Nanobody substitutions against an ArsC family transcriptional regulator

The target is a small protein annotated as an ArsC family transcriptional regulator. Its binding site covers one face of a helix, a neighbouring strand and the loops around them.

Target sequence: MLTIYVIHNCDTCRKAIKALDASGHPYQVHDLRKDGVSAALLEHILERVPVMTLLNKRSTTWRNLSDADKSGVDTDDLDSNKVRSLLMANPTLIKRPLLDTGDEIRVGYRDGDYDNL

Starting nanobody (VHH) sequence: ELQLVESGGGLVQAGGSLTVSCAASGRSLSNYGMGWSRQAPGKERELVAGIEIFGDTEYADTVKGRFTISRDNAKNTLYLQMNSLKPEDTAMYYCAAFVGSFRKMRPMYWGQGTQVTVSG

In silico complex, binder last:
Amino acid sequence: MLTIYVIHNCDTCRKAIKALDASGHPYQVHDLRKDGVSAALLEHILERVPVMTLLNKRSTTWRNLSDADKSGVDTDDLDSNKVRSLLMANPTLIKRPLLDTGDEIRVGYRDGDYDNL
Amino acid sequence: ELQLVESGGGLVQAGGSLTVSCAASGRSLSNYGMGWSRQAPGKERELVAGIEIFGDTEYADTVKGRFTISRDNAKNTLYLQMNSLKPEDTAMYYCAAFVGSFRKMRPMYWGQGTQVTVSG
């Protein structure tokens, strides 16, 4: 069972969903804002995706964070409790879409990325 | 778990209009492709209207132009507006939710149905 993690009204997420629709694979949708990001969900994602890959530093949310808030998140010396708290409180810091295939989590979407499902 | 409950069915004269509703609970409708299927006595269930997660709709040719599917995500409710009803539209109407595209998938979740009877 595929699970796609999105934020609704995200153009890249819309494209990814249309690609999944065309693929004919069954999939579940999880909205990171509406359905939330639990500690268990975030642990599942971070076990499979490095935080530096997951983090959306191009977001306005990231740019508005203080240097103190960014410390321990934007470095090799991860503060795992701080990372979890920040991402759970700020879902827009998470790159989207995320596609969990059961074998891996794919980050982002460009045309053709789901052709090999 | 997603639960679906239909309402609004009833008896209506040919040429009349009726809206049926599907209230969802347990999960948000916004995460699913949705549809309305109907089953007349002695016939197979058929999908008459579908709506994808991002709003694209499709209708069976037999209802195109007369039926409109819509949803209100804030109320977690799916609607089917049925106009210019014909006796051939008499059926049990079922709300359906899909894990994937309604164009390619069978429903994962069904409601219990609401009866629509068109007389005359």
């Amino acid at each position: 069972m595929l699970t796609i993690y999105v934020i609704h009204n995200c153009d890249t997420c819309r494209k990814a969903i249309k690609a999944l629709d065309a693929s004919g694979h069954p999939y579940q949708v999880h909205d990171l804002r509406k359905d939330g990001v639990s500690a268990a969900l975030l642990e599942h994602i971070l076990e499979r995706v490095p935080v530096m890959t997951l983090l959306n530093k191009r977001s306005t949310t990231w740019r508005n964070l203080s240097d103190a808030d960014k410390s321990g998140v934007d470095t090799d010396d991860l503060d795992s409790n701080k990372v979890r708290s920040l991402l759970m409180a700020n879902p827009t810091l998470i790159k989207r879409p995320l596609l969990d295939t059961g074998d891996e989590i794919r980050v982002g979407y460009r045309d053709g990325d789901y052709d090999n499902l | 778990e997603l639960q679906l409950v239909e309402s609004g069915g009833g008896l209506v004269q040919a040429g009349g209009s009726l809206t049926v509703s599907c209230a969802a609970s347990g999960r948000s409708l916004s995460n699913y492709g949705m549809g309305w299927s109907r089953q007349a006595p002695g016939k197979e269930r058929e999908l008459v209207a579908g709506i994808e997660i991002f709003g694209d709709t499709e209708y069976a040719d037999t209802v195109k132009g007369r039926f409109t599917i819509s949803r209100d995500n804030a109320k977690n409710t799916l609607y089917l507006q049925m106009n210019s009803l014909k006796p051939e539209d008499t059926a049990m109407y079922y709300c359906a939710a899909f894990v994937g595209s309604f164009r390619k998938m069978r429903p994962m979740y069904w409601g219990q149905g609401t009866q629509v009877t068109v007389s005359g």

All structures and binding effects described here are predicted by computation, and none has been measured. Residues are numbered sequentially along each chain, without an antibody numbering scheme. Each step makes one substitution in the parent, meaning the best design so far, within one of the nanobody's binding loops (CDR1, CDR2 and CDR3).

1. The first step changes Gly100 to Asp in CDR3, where the glycine only grazes target Asp21 and Tyr27. Binding is predicted to be far looser than the parent's, so the parent stays. The variant has no reliable bound model. An acid beside target Asp21 may be repelled, or there may be no room for a side chain.

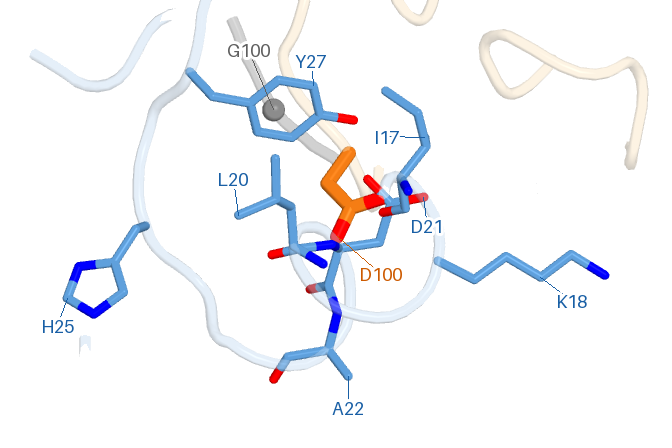
Gly100 to Asp, overlaid on the parent's pose near target Asp21 and Tyr27, with the old residue gray, the new one orange and target residues blue. Each close-up shows one of several predicted models, with close polar atoms joined by dashes; the text follows the consensus of the predictions, so the two can differ.

2. Ser101 to Thr alters a CDR3 residue that rests against target Asp21. This leaves a much weaker predicted binder and is dropped. The nanobody cannot be placed with confidence, perhaps because threonine's extra methyl group crowds a close contact with the helix.

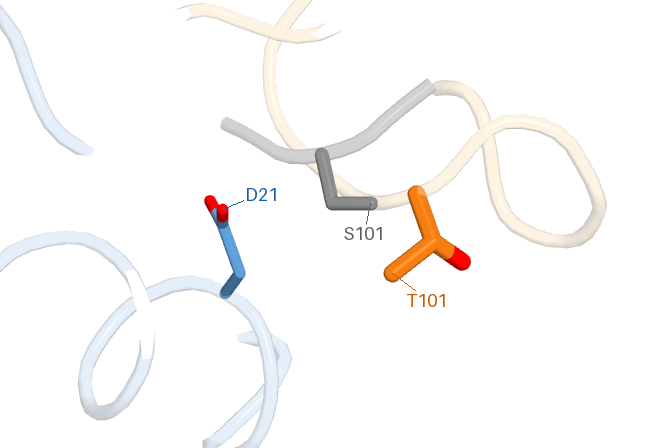
Ser101 to Thr, overlaid on the parent's pose beside target Asp21.

3. Gly100 to Ala adds a methyl group where CDR3 brushes target Asp21 and Tyr27. The variant is expected to stick far worse than the parent, and glycine stays. No dependable pose emerges. Since alanine is small and neutral, limited space or a backbone shape peculiar to glycine is a likelier explanation than charge alone.

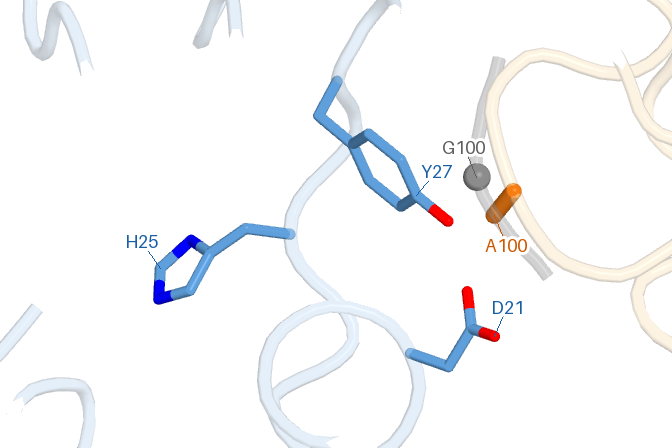
Gly100 to Ala, with target Asp21, His25 and Tyr27.

4. Lys104 to Arg replaces a CDR3 lysine that lies against target Ala22 and hydrogen-bonds to its backbone. The variant is predicted to associate less readily and is not kept. Its placement is uncertain. The positive charge is conserved, so the shape of lysine's compact tip may matter at this end of the helix.

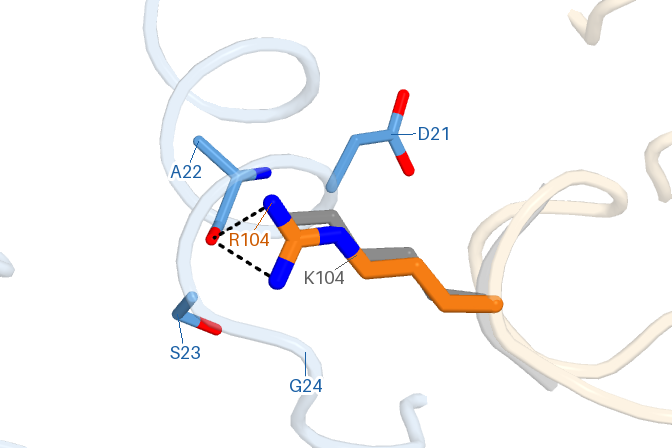
Lys104 to Arg, with target Asp21, Ala22, Ser23 and Gly24.

5. Lys104 to Asp puts a short acid in place of the same contact with target Ala22. Modelled binding is far looser, so lysine remains. There is no trustworthy pose to inspect, but aspartate lacks lysine's reach and hydrogen-bond donor, and it may also repel target Asp21.

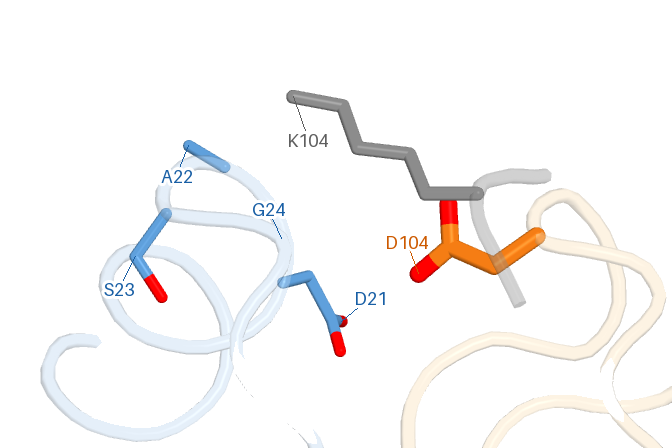
Lys104 to Asp, beside the target stretch from Asp21 to Gly24.

6. Met108 to Ala shortens a CDR3 residue that has no consistent contact with the target. The result is a stronger predicted binder, which becomes the parent. Alanine makes no lasting contact either, so the interface does not explain the gain. An effect on the loop's shape is possible.

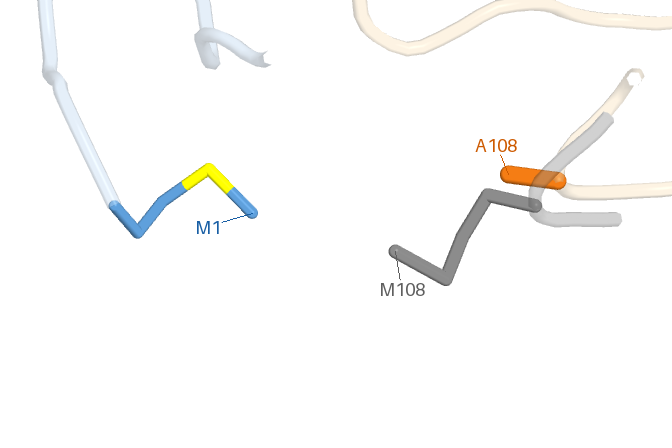
Met108 to Ala, with target Met1.

7. Val99 to Leu lengthens a CDR3 residue whose backbone hydrogen-bonds to the backbone of target Tyr27. The nanobody bearing it is predicted to stick better than the parent, and it is carried forward. That bond persists, and binder Ser101 gains a backbone hydrogen bond to target Asp21. Removing valine's branch next to the backbone may let the loop settle more favorably.

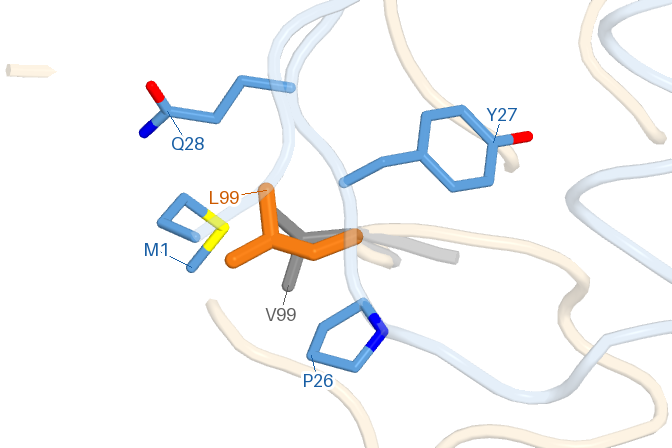
Val99 to Leu, with target Met1, Pro26, Tyr27 and Gln28.

8. Ile53 to Glu puts a charge in CDR2, where isoleucine packs against target Tyr27. The variant is expected to associate far less readily and is discarded. It adopts a different pose, with the glutamate hydrogen-bonding to target Ser38 and the backbones of Ala39 and Ala40, and resting on Ala40. The hydrophobic contact with target Tyr27 probably helps anchor the parent's pose.

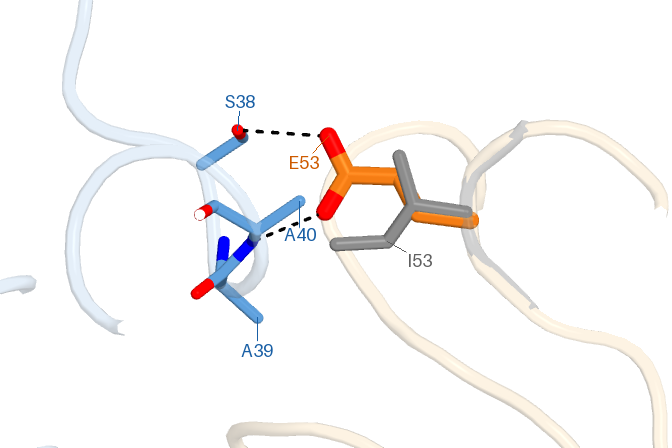
Ile53 to Glu near target Ser38, Ala39 and Ala40, with the parent overlaid on the variant's pose.

9. Ser101 to Arg enlarges the CDR3 residue that now both touches target Asp21 and bonds to it through its backbone. Computed binding is far looser, and serine stays. Arginine still lies against the aspartate, but forms no salt bridge, and the backbone bond is lost. Together with step 2, this suggests that small size matters more here than complementary charge.

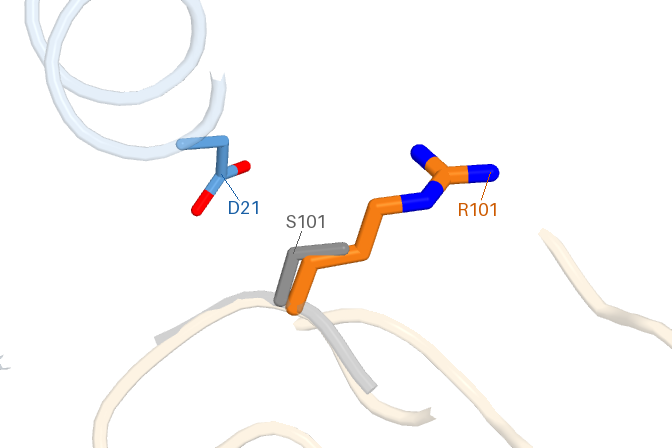
Ser101 to Arg, beside target Asp21.

10. Leu99 to Tyr places an aromatic ring where CDR3 pairs with the backbone of target Tyr27. This leaves about as good a predicted binder, so the parent is unchanged. Tyrosine keeps the backbone bond and adds packing against target Met1 and Gln28, while binder Met105 reaches target Gly24. These added contacts seem to contribute little overall.

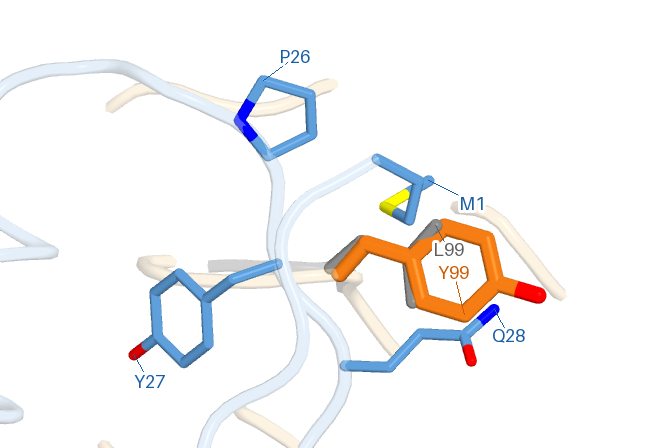
Leu99 to Tyr, with target Met1, Pro26, Tyr27 and Gln28.

11. Glu52 to Asn removes a CDR2 negative charge that sits close to another, on target Asp21. The variant is predicted to stick far worse and is dropped. Asparagine only skims target Ile17 and Asp21. Binder Ile53 moves from target Tyr27 to His8 and Val29, and binder Asp56 gains a salt bridge with target Arg14. Despite the apparent repulsion, glutamate may help hold CDR2 in position.

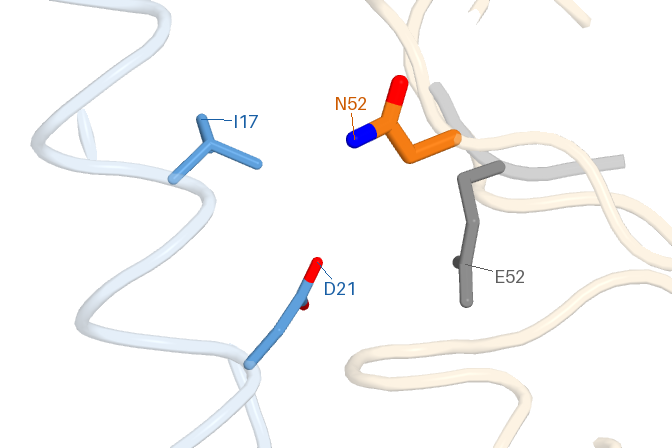
Glu52 to Asn, with target Ile17 and Asp21.

12. Met105 to Leu exchanges the CDR3 side chain that rests on target Pro26. The variant is expected to associate about as readily as the parent, which is retained. Leucine makes the same contact, suggesting that either medium-sized hydrophobic residue can cover the proline ring.

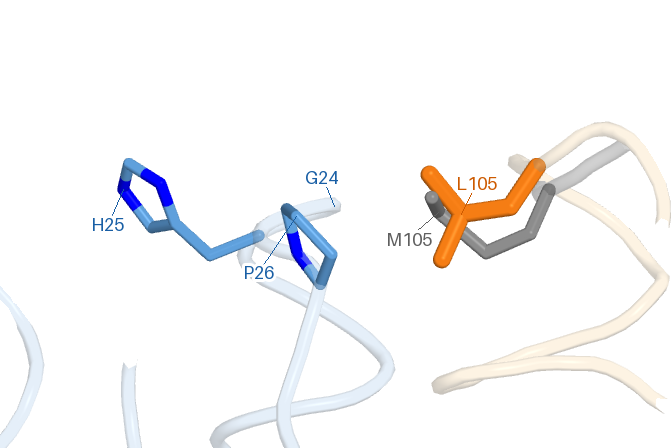
Met105 to Leu, with target Gly24, His25 and Pro26.

13. Phe54 to Leu replaces a CDR2 ring lying against target His8, Arg14 and Ile17. Predicted binding is tighter, and this variant becomes the parent. Leucine keeps target Arg14 and Ile17 and trades His8 for Lys18, while binder Lys104 gains packing against target Ala22 and Gly24. The smaller side chain may fit better among the isoleucine and the hydrocarbon stems of the helix's basic residues.

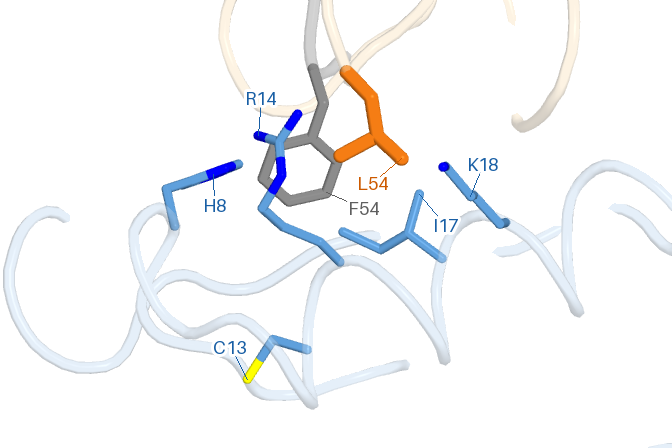
Phe54 to Leu, with target His8, Arg14, Ile17 and Lys18.

14. Gly100 to Asn introduces a neutral amide at the light CDR3 contact with target Asp21 and Tyr27. It leaves a far weaker binder in the prediction and is not kept. No convincing bound arrangement is found. Asparagine can often adopt backbone shapes typical of glycine, so lack of room is a plausible cause.

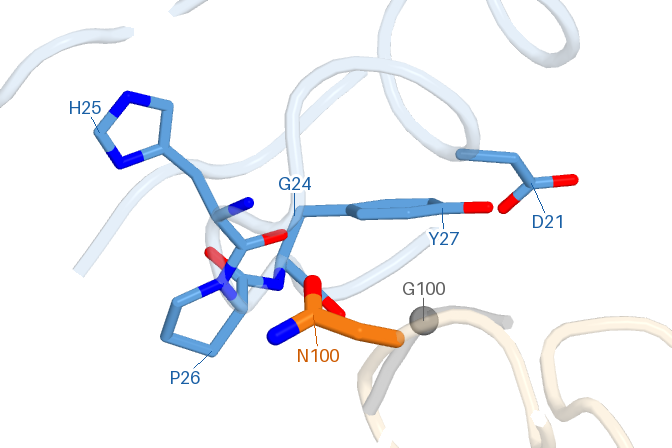
Gly100 to Asn, overlaid on the parent's pose near target Asp21, Pro26 and Tyr27.

15. Met105 to Tyr brings a ring to the CDR3 contact with target Pro26. The nanobody bearing it is expected to stick worse, so methionine stays. Tyrosine lies across target Gly24, His25 and Pro26 and hydrogen-bonds to the His25 backbone. However, binder Lys104 loses its hydrogen bond to target Ala22 and its packing against Ala22 and Gly24. Displacing the lysine probably costs more than the ring gains.

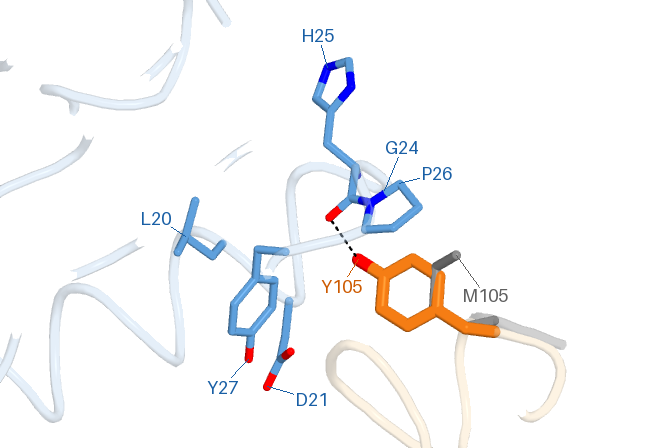
Met105 to Tyr, with target Gly24, His25, Pro26 and Tyr27.

16. Gly100 to Arg sets a long, positive side chain where CDR3 passes close to target Asp21 and Tyr27. The variant is modelled to associate far less readily and is set aside. Its pose is unresolved. Acidic, small, polar and basic replacements all fare poorly, which supports a need for glycine's minimal size or flexibility.

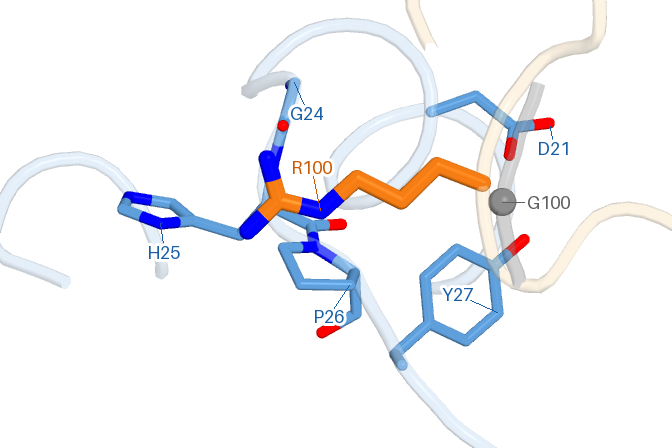
Gly100 to Arg, overlaid on the parent's pose near target Asp21, His25 and Tyr27.

17. Arg27 to Met removes a charge from the binder's CDR1, at a position in marginal contact with target Gln28. Predicted binding is on par with the parent, which stays. Methionine touches the glutamine just as lightly, so this position appears peripheral.

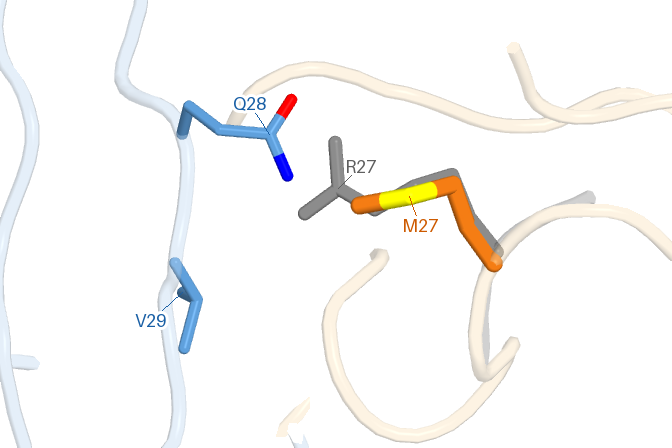
Binder Arg27 to Met, with target Gln28 and Val29.

18. Asn31 to Lys changes a CDR1 residue that packs against target Val29 and hydrogen-bonds to both its backbone and target Asp35. This leaves a much weaker predicted binder, and asparagine is retained. Lysine keeps the packing and forms a salt bridge with target Asp35, but the bond to the Val29 backbone disappears, as does binder Ser101's backbone bond to target Asp21. The charge pair apparently cannot replace the short amide's precise hydrogen bonding.

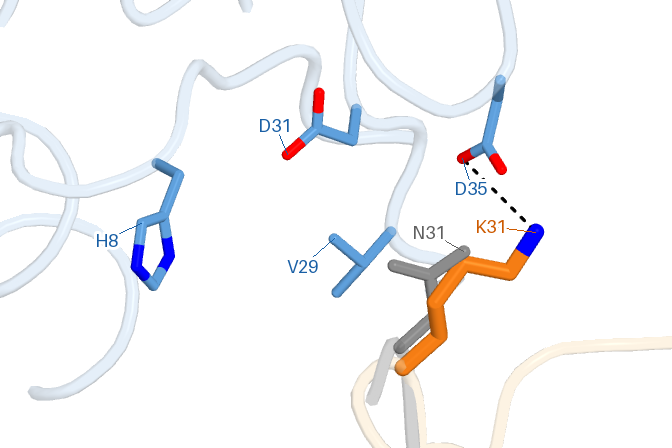
Binder Asn31 to Lys, with target His8, Val29, Asp31 and Asp35.

19. Ser30 to Tyr enlarges a CDR1 residue that, in this parent, only brushes target His8 and Lys34. The variant is predicted to stick about as well as the parent and is not carried forward. Tyrosine packs against both residues and hydrogen-bonds to target Asp35, while binder Leu54 gains a backbone hydrogen bond to target Arg14. The contacts do not explain why no benefit follows.

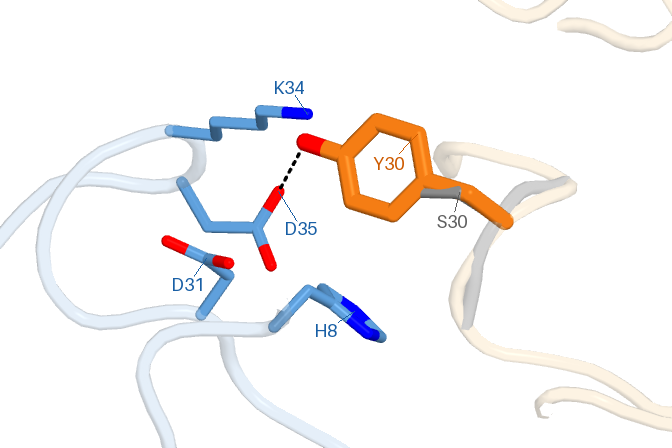
Ser30 to Tyr, with target His8, Asp31, Lys34 and Asp35.

The best design overall is the variant from step 13, which carries Met108 to Ala, Val99 to Leu and Phe54 to Leu. It ranks far above the starting nanobody in predicted binding, and its interface is modelled with confidence.

Final sequence: ELQLVESGGGLVQAGGSLTVSCAASGRSLSNYGMGWSRQAPGKERELVAGIEILGDTEYADTVKGRFTISRDNAKNTLYLQMNSLKPEDTAMYYCAAFLGSFRKMRPAYWGQGTQVTVSG

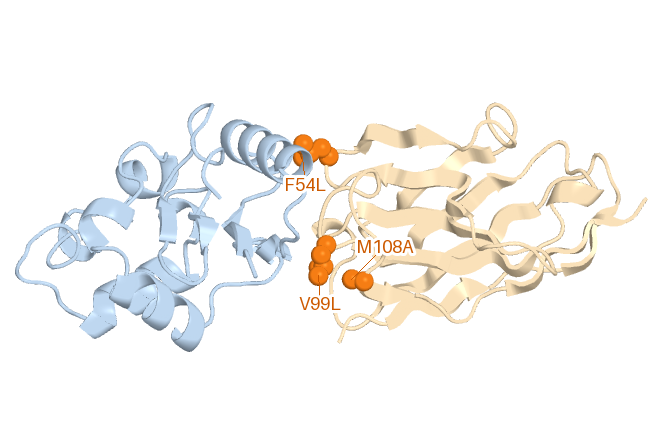
The whole final complex, with the target pale blue, the binder pale orange and its substituted side chains Leu54, Leu99 and Ala108 as orange spheres.

Against this target, the predictions favor aliphatic packing on the helix combined with hydrogen bonds to the target's backbone. In CDR2, binder Ile53 covers target Ile17 and Tyr27, and leucine is preferred to phenylalanine at position 54, against target Arg14, Ile17 and Lys18. Binder Glu52 is favored over asparagine despite the nearby target Asp21. In CDR1, binder Asn31 supplies a short amide that links the backbone of target Val29 with target Asp35.

In CDR3, the predictions favor leucine or tyrosine over valine at position 99, which pairs with the backbone of target Tyr27. They call for glycine at 100 and a small serine at 101 beside target Asp21, lysine at 104 for the backbone of target Ala22, and methionine or leucine at 105 on target Pro26. Alanine is preferred to methionine at 108, although neither makes steady contact.

The changes they disfavor are side chains at binder position 100, added bulk at 101, an acid at 53, lysine at 31, replacement of Lys104 and a large ring at 105. Binder positions 27 and 30 tolerate the substitutions tried. New contacts and salt bridges are a poor guide to predicted binding on their own, especially when they come at the expense of existing packing or backbone hydrogen bonds.